# Redesigning a minibinder for a bacterial deaminase-reductase domain

The target is a bacterial bifunctional deaminase-reductase C-terminal domain-containing protein.

Target sequence: MGKVVSALSMSLDGFVADEHDGVAELIGWYQNGDVEITSADPRWTFHVTEASAVFLRAALAGVGALICGRRLFDLTNGWNGRHPAGCSIFVVSHSLPTGWPRDDVPVTFYPDAMAALDAAQAEAGDKTVAVSTPTITRQYLDAGLLDELTVSLVPVLLGEGTRFFGSLTVAPIRLTGPEVIEGRGVTHLTYRVLR

Starting binder sequence: SKEDYEEAKKIVERILEKFREKFKERGINEEPFKFVERNLEGVLERMERKGESFEDFLERLKKDVKFFIKLYGLEDDEDEIFR

Computed backbone of the complex, before any changes:
């Protein structure tokens, strides 16, 4: 059974989105280098530094399922049915959005984070299950179900927004690492979660 | 300047109107539009708050608009959106 990981770009002061849910200040590293990486969806082609290419290639190749919350699904319109990682999307939501599910795309809906994880792990097999939503990341941390945290740390202070880490019921949670990849305008920090 | 801010505001309003139009045509729900709206209004607010030049505003706006075009699959409409 593959790892359950959460990986997001984050400001130095701990935010993964600004107060408008925007990520513009956090994603510059995807387009600030000379190494072209085409994702599973050709709409998403990245131009990164050599260092970030090491990180990004490994991340994209290893993902077999993506879990996200309803908020991120709504904002992205489910990535128009096709995520750059090229995997099925498992959405945690109490209700179906208007016009969903769609039969032509691999996007499915689950009433809670545990149901989504069960389905995502079954789909991913030995591949990684990636979690793209802070509140779900925290639920898995509290349950001892998250194996890895990656922070692509950007040298910016946002001041407000969506925190990657919030209140945890089982804190402190100890980590080992990090494995460090230093890019241009980003430091990729990968920690393993101790159980 | 006040004149640059008013022009920037008109540009953002026109672009938002085009996004709303394209989202309606595609049957895209309201929350994606609200997301675009918040972000582009945020670009305008930053220009005012930080005193950014009109040129810097346009560069930032263009980057954000292109991101949303790609996110929602509107590449065939790009010229119309920027017009």
């Amino acid at each position: 059974m593959g790892k359950v990981v959460s990986a997001l770009s984050m400001s130095l002061d701990g935010f993964v989105a600004d107060e408008h849910d925007g990520v513009a200040e956090l994603i510059g590293w995807y387009q600030n280098g000379d190494v072209e990486i085409t994702s599973a969806d050709p709409r998403w082609t990245f131009h990164v530094t050599e260092a970030s290419a090491v990180f990004l290639r490994a991340a994209l190749a290893g993902v077999g399922a993506l879990i996200c919350g309803r908020r991120l699904f709504d904002l992205t319109n489910g990535w128009n049915g096709r995520h750059p990682a090229g995997c099925s999307i498992f959405v945690v939501s109490h209700s179906l959005p208007t016009g969903w599910p769609r039969d032509d795309v691999p996007v499915t809906f689950y009433p809670d984070a545990m149901a989504a994880l069960d389905a995502a792990q079954a789909e991913a097999g030995d591949k990684t299950v990636a979690v793209s939503t802070p509140t779900i990341t925290r639920q898995y941390l509290d349950a001892g179900l998250l194996d890895e945290l990656t922070v692509s740390l950007v040298p910016v202070l946002l001041g407000e927004g969506t925190r990657f880490f919030g209140s945890l019921t089982v804190a402190p949670i100890r980590l080992t690492g990090p494995e460090v990849i230093e890019g241009r305008g980003v430091t990729h920090l990968t920690y393993r979660v101790l159980r | 300047s006040k004149e640059d801010y008013e022009e920037a505001k008109k540009i953002v309003e026109r672009i938002l109107e085009k996004f709303r139009e394209k989202f309606k045509e595609r049957g895209i729900n309201e929350e994606p539009f609200k997301f675009v709206e918040r972000n582009l209004e945020g670009v305008l607010e930053r220009m005012e708050r930080k005193g950014e030049s009109f040129e810097d505003f346009l560069e930032r706006l263009k980057k954000d608009v292109k991101f949303f075009i790609k996110l929602y699959g509107l590449e065939d409409d790009e010229d119309e959106i920027f017009r």

All structures and binding outcomes here are computed predictions, not measurements.

1. The first mutant combines G42A and K70N. G42, in binder helix 2, grazes target H20, while K70, in helix 3, rests against target W44 and hydrogen bonds to target R43 through its backbone. The pair is predicted to make the binder more potent than the starting design, and both substitutions carry forward. A42 brushes target A24, and N70 keeps the W44 contact while its backbone bond moves to target R82. Binder R38 also switches its salt bridge from target D21 to D18. Alanine may steady the helix better than glycine, but neither substitution can be credited alone.

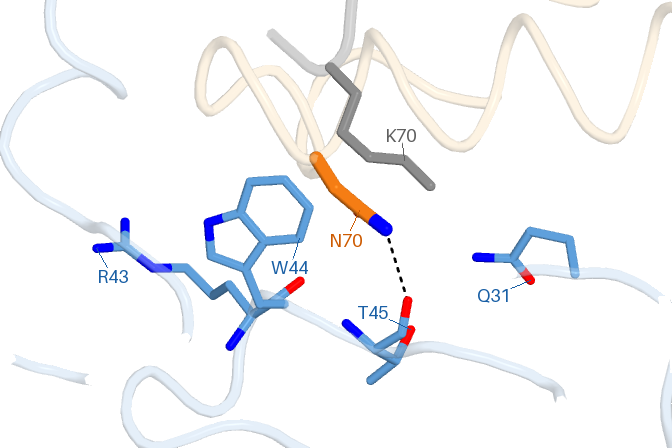
K70N near target Q31, R43, W44 and T45, with the old side chain in gray, the new one in orange and target residues in blue. Dashes in these pictures mark polar contacts in a single prediction; the text goes by what most predictions agree on, which may be fewer bonds.

2. Next come R38K and E75I. R38, in helix 2, lies against target H20 and pairs with D18, while E75, in helix 4, touches target R43 and forms a salt bridge with R82. In this binder, the substitutions sharply reduce predicted binding, and no reliable bound structure emerges. Lysine keeps the charge but lacks arginine's broad, flat tip, and isoleucine offers nothing polar to the target's arginines. Either could matter.

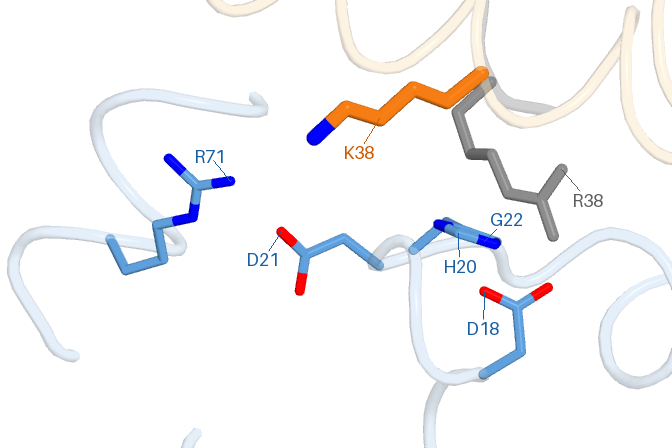
R38K beside target D18, H20, D21, G22 and R71.

3. P32S and R60F change residues at the margins: P32, in helix 2, skims target D74, L75 and N77, and R60, in helix 3, skims target A24. There is reason to expect that the pair makes binding much weaker. The model cannot place this mutant with confidence, and such faint contacts do not explain why. Proline may help shape the early part of its helix.

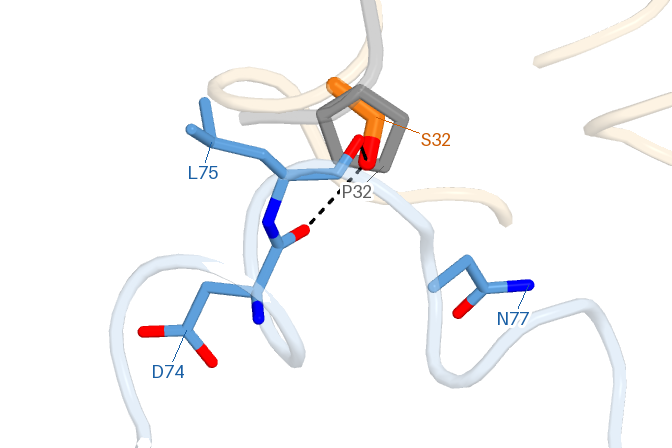
P32S beside target D74, L75 and N77.

4. N70W and L71V alter neighbors in helix 3. N70 touches target W44 and R82, and L71 nestles among target W44, T76 and W79. Binding under these substitutions is predicted to be impaired. W70 spreads over target R43, W44, R82 and P84 and hydrogen bonds to D41, but V71 reaches only T76. The added surface may not make up for leucine's lost contact with the target's tryptophans.

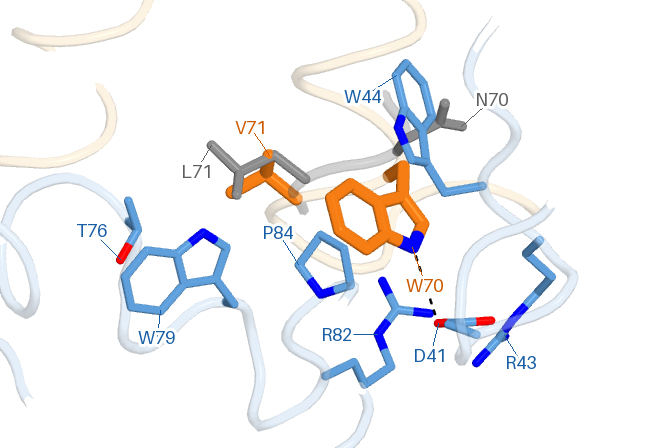
N70W and L71V among target D41, R43, W44, T76, W79, R82 and P84.

5. This mutant pairs R38N with Y72M. R38 engages target D18 and H20, while Y72, in helix 3, lies along target T76 and N77 and hydrogen bonds to the L75 backbone. As a variant of the best design so far, it is predicted to be a far weaker binder. Its placement is uncertain, but asparagine gives up arginine's reach and charge, and methionine has neither tyrosine's ring nor its hydroxyl.

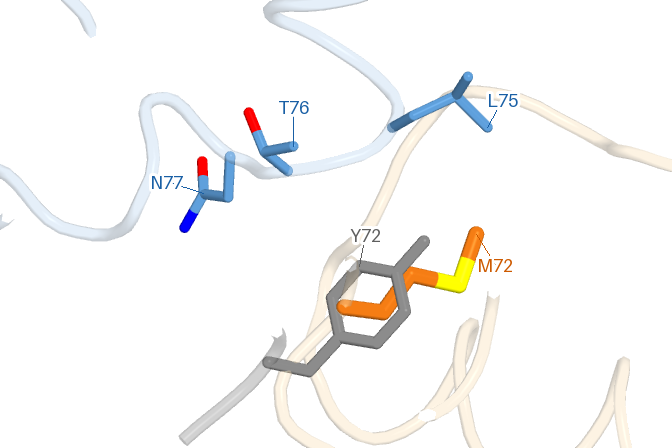
Y72M near target L75, T76 and N77.

6. E31Y and N39L both fall in helix 2. E31 sits against target D74, while N39 touches target G22 and V23 and hydrogen bonds to the backbone of V23 and A24. Predicted affinity stands far below that of the best design so far, with no dependable binding arrangement. Leucine's side chain cannot bond to backbone groups, a plausible cost, though the bulky tyrosine may contribute too.

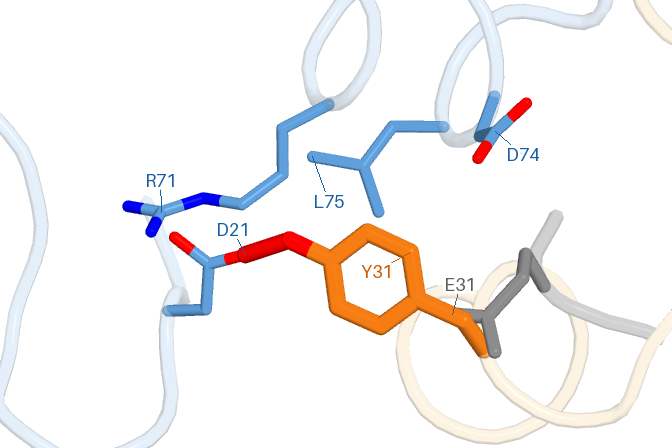
E31Y near target D21, R71, D74 and L75.

7. P32H and Y72S approach the same stretch of target, where P32 grazes D74, L75 and N77, and Y72 bonds to L75 and covers T76 and N77. Together they may leave the binder less potent than the best design so far, by the model's estimate. H32 takes over the bond to the L75 backbone and touches L75 through N77, while S72 only brushes target N77 and N80. Supplying similar contacts from another helix apparently does not replace the original proline and tyrosine.

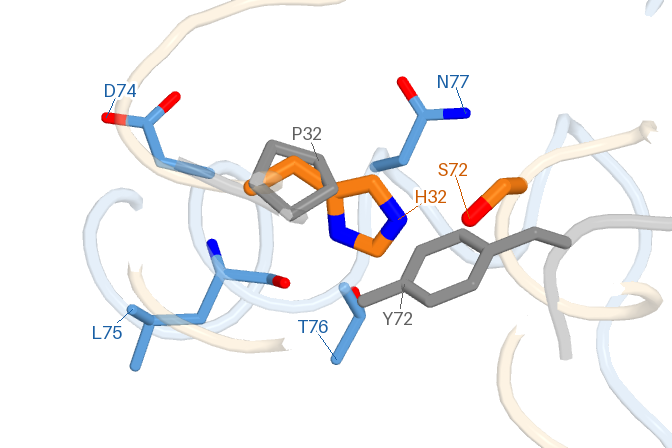
P32H and Y72S beside target D74, L75, T76 and N77.

8. F35K and N39S sit a turn apart in helix 2. F35 fits against target D21, V23 and L75, and N39 bonds to the backbone of target V23 and A24. In this binder, the pair greatly reduces computed binding, and the model finds no convincing complex. Lysine would bring a charge to a largely nonpolar patch, and serine may be too short to reproduce asparagine's bonds.

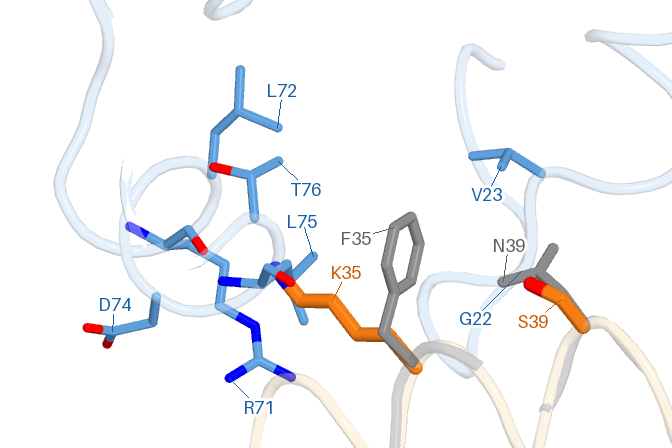
N39S and F35K, with the mutant laid onto the earlier design's pose, near target G22, V23, R71, L72, D74, L75 and T76.

9. R38N returns, now with K63S. R38 contacts target D18 and H20, and K63, in helix 3, leans on target Q31. There is reason to expect much weaker binding. N38 hydrogen bonds to the H20 backbone but loses the salt bridge, and S63 scarcely reaches Q31. Both side chains are shorter and uncharged, so lost reach or charge is a likely explanation.

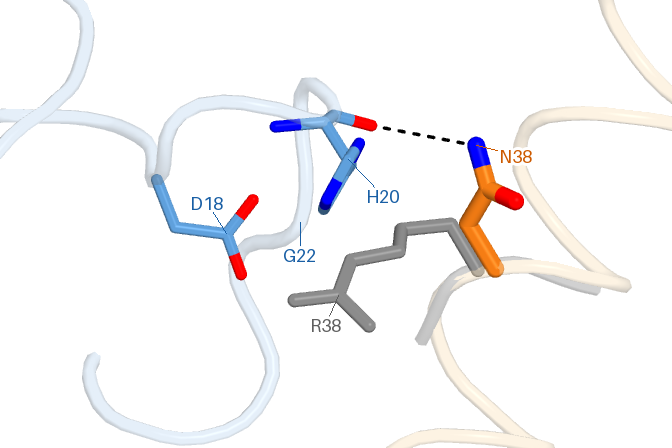
R38N near target D18, H20 and G22.

10. R60Q and L71Q put two glutamines in helix 3. R60 only skims target A24, whereas L71 fits against target W44, T76 and W79. Binding is predicted to be severely impaired, and the mutant has no trustworthy position on the target. A polar amide seems poorly suited to leucine's aromatic surroundings, although R60Q may share responsibility.

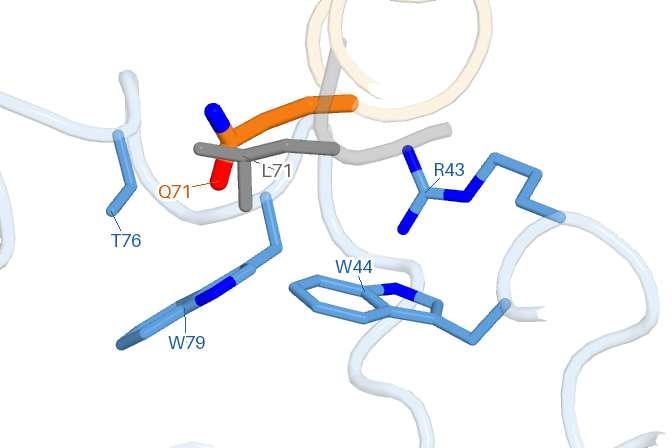
L71Q beside target R43, W44, T76 and W79.

11. Next are F35W and D64V. F35 rests against target D21, V23 and L75, and D64, in helix 3, hardly reaches target A24 and I27. This mutant is predicted to be a far stronger binder than the best design so far, and both substitutions carry forward. W35 keeps phenylalanine's contacts and adds a hydrogen bond to the D21 backbone, while V64 settles against A24 and I27. Binder R38 trades its D18 salt bridge for a bond to the target's H20 backbone. Tryptophan's ring NH and the removal of a charge beside nonpolar residues may both help, though their shares are unknown.

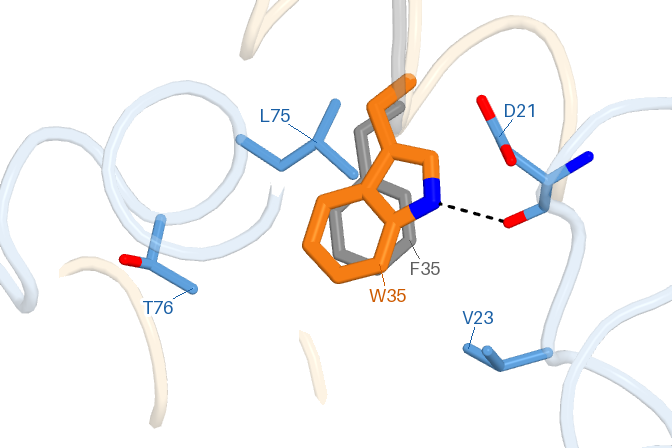
F35W among target D21, V23, L75 and T76.

12. N39W and L71Y introduce large rings. N39 bonds to the backbone of target V23 and A24, and L71 sits against target W44 and T76. Computed affinity falls far below that of the best design so far, and no credible complex forms in the model. Both sites may be too snug for these rings, and tryptophan is unlikely to match asparagine's bonding geometry.

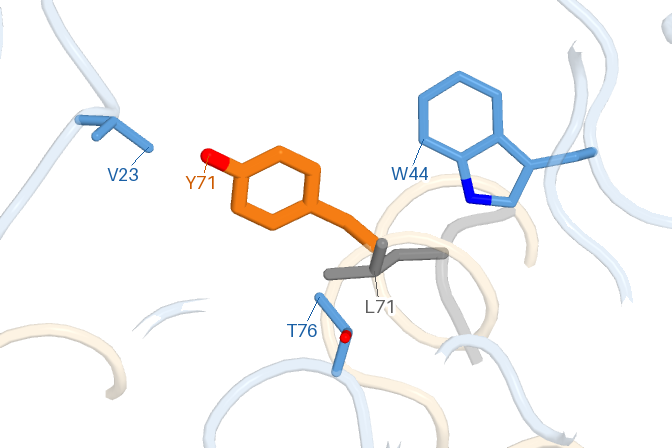
L71Y near target V23, W44 and T76.

13. S1G changes the binder's first residue and K18R a residue in helix 1, neither in steady contact with the target. The prediction is that they leave the binder about as potent as the best design so far, and they are not kept. The new residues also stay clear of the target, which probably explains the indifference.

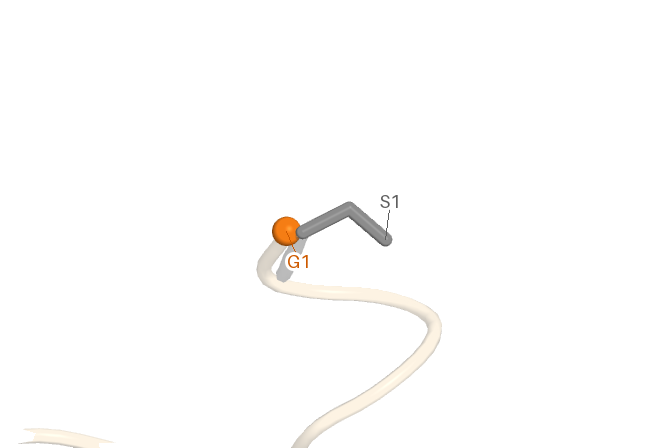
S1G, with no target residue close enough to draw.

14. M47F comes with E75N. M47, in helix 2, has no stable target contact, while E75 forms salt bridges with target R43 and R82. In this binder, the pair does not appreciably alter predicted binding, and it is set aside. F47 stays off the interface, and N75 still touches R43, now hydrogen bonding to its backbone. The salt bridges therefore look replaceable, at least by another polar contact.

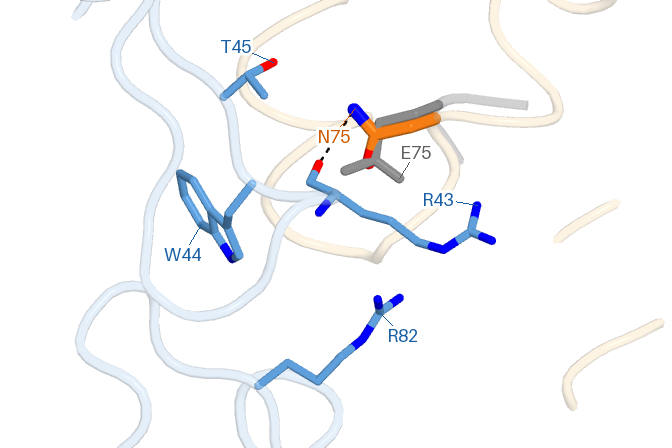
E75N beside target R43, W44, T45 and R82.

15. L71Q is tried again, with D76P. L71 touches target W44 and T76, and D76, in helix 4, forms a salt bridge with target R43. There is reason to expect weaker binding. Q71 keeps the W44 contact and hydrogen bonds to target W79 but leaves T76, while P76 loses steady contact altogether. A poorer nonpolar fit, the missing salt bridge or proline's effect on the helix could each contribute.

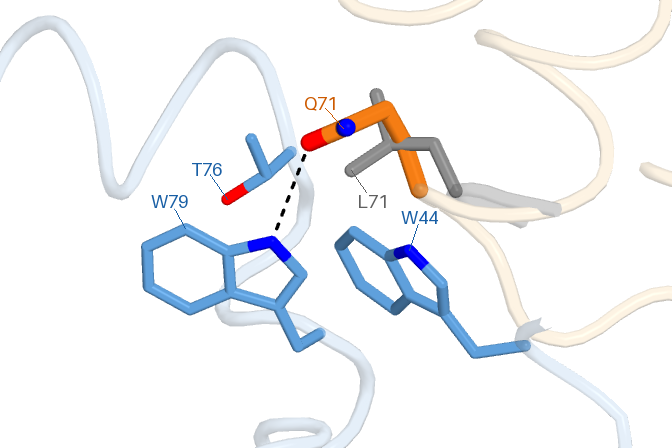
L71Q near target W44, T76 and W79.

16. This mutant carries E31K and R60G. E31 sits near the similarly charged target D74, and R60 grazes target E25. Predicted binding is roughly preserved, and the best design so far stays unchanged. K31 forms a salt bridge with D74 and touches target L75, while G60 has no steady contact. Binder V64 also slips away from target I27, so gains and losses may cancel. Arginine at 60 appears dispensable here, despite the earlier mutants that replaced it.

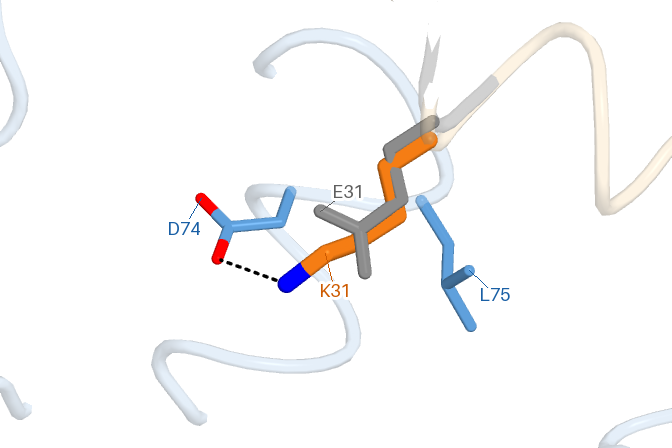
E31K beside target D74 and L75.

17. R38Q and R46M remove two arginines from helix 2. R38 lies against target H20 and bonds to its backbone, and R46 forms a salt bridge with target E25. As a variant of the best design so far, this is predicted to be a weaker binder. Q38 and M46 make only glancing contact with those partners. Arginine's length and polar tip probably suit this part of the target, though the two losses cannot be separated.

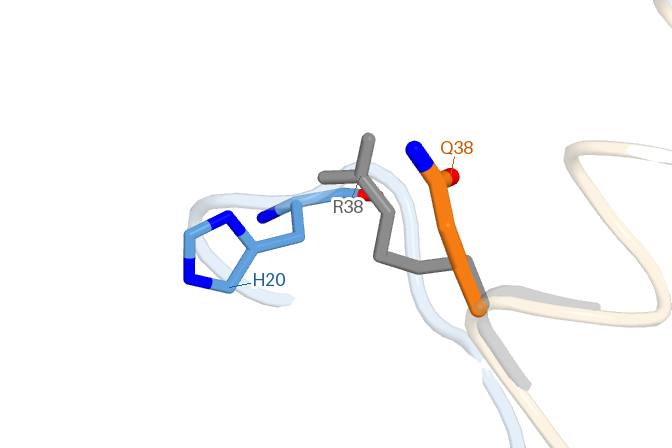
R38Q beside target H20.

18. F67K and Y72F change two aromatics in helix 3. F67 sits against target I27 and Y30, while Y72 covers target T76 and N77 and hydrogen bonds to L75 and N80. Predicted affinity stands far below that of the best design so far, and the bound arrangement is uncertain. Lysine would put a charge against nonpolar side chains, and phenylalanine lacks the hydroxyl that presumably bonds to the L75 backbone.

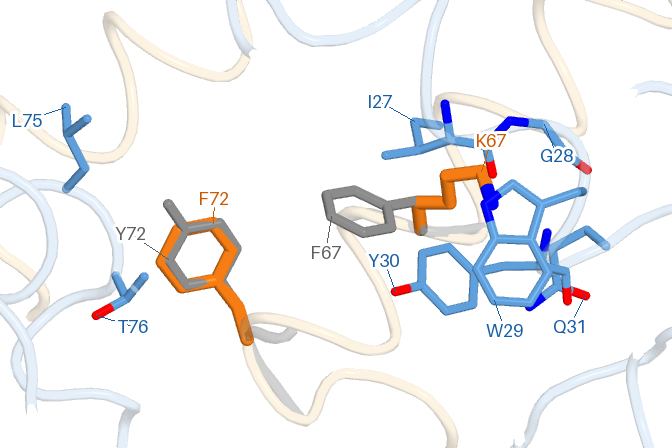
F67K and Y72F, with the mutant laid onto the earlier design's pose, near target I27, G28, W29, Y30, Q31, L75 and T76.

The best design overall is mutant 11, which carries F35W, G42A, D64V and K70N. Its interface is modelled with confidence, and it is predicted to bind far better than the starting design.

Final binder sequence: SKEDYEEAKKIVERILEKFREKFKERGINEEPFKWVERNLEAVLERMERKGESFEDFLERLKKVVKFFINLYGLEDDEDEIFR

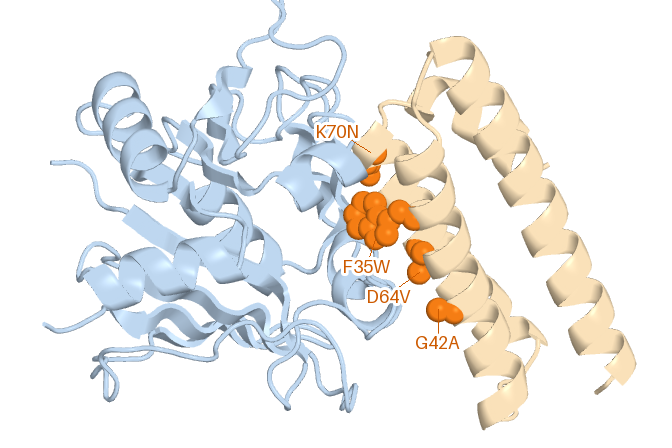
The whole final complex, with the target in pale blue, the binder in pale orange and the side chains that differ from the start as orange spheres.

What does this target want from a binder? Because the substitutions came in pairs, preferences at single positions are inferences. The predictions favor nonpolar contacts from helices 2 and 3: tryptophan at binder position 35 against target V23 and L75, valine at 64 against A24 and I27, phenylalanine at 67 against I27 and Y30, and leucine at 71 against W44 and T76.

They also favor side chains that bond to the target's backbone: W35 to target D21, R38 to H20, N39 to V23 and A24, and Y72 to L75. Every mutant replacing binder R38, N39, L71 or Y72 fares worse in the model, as do both replacing P32. Around the edge, the predictions support keeping binder A42 and N70, along with R46 facing target E25, K63 facing Q31 and D76 facing R43. There is more latitude at binder positions 1, 18 and 47, while 31 tolerates lysine, 60 glycine and 75 asparagine in the pairs tried.

The predictions argue against charges at binder positions 35, 64 and 67, against shortening R38, and against making L71 smaller, bulkier or polar. An extra contact or salt bridge is not enough reason to expect tighter binding.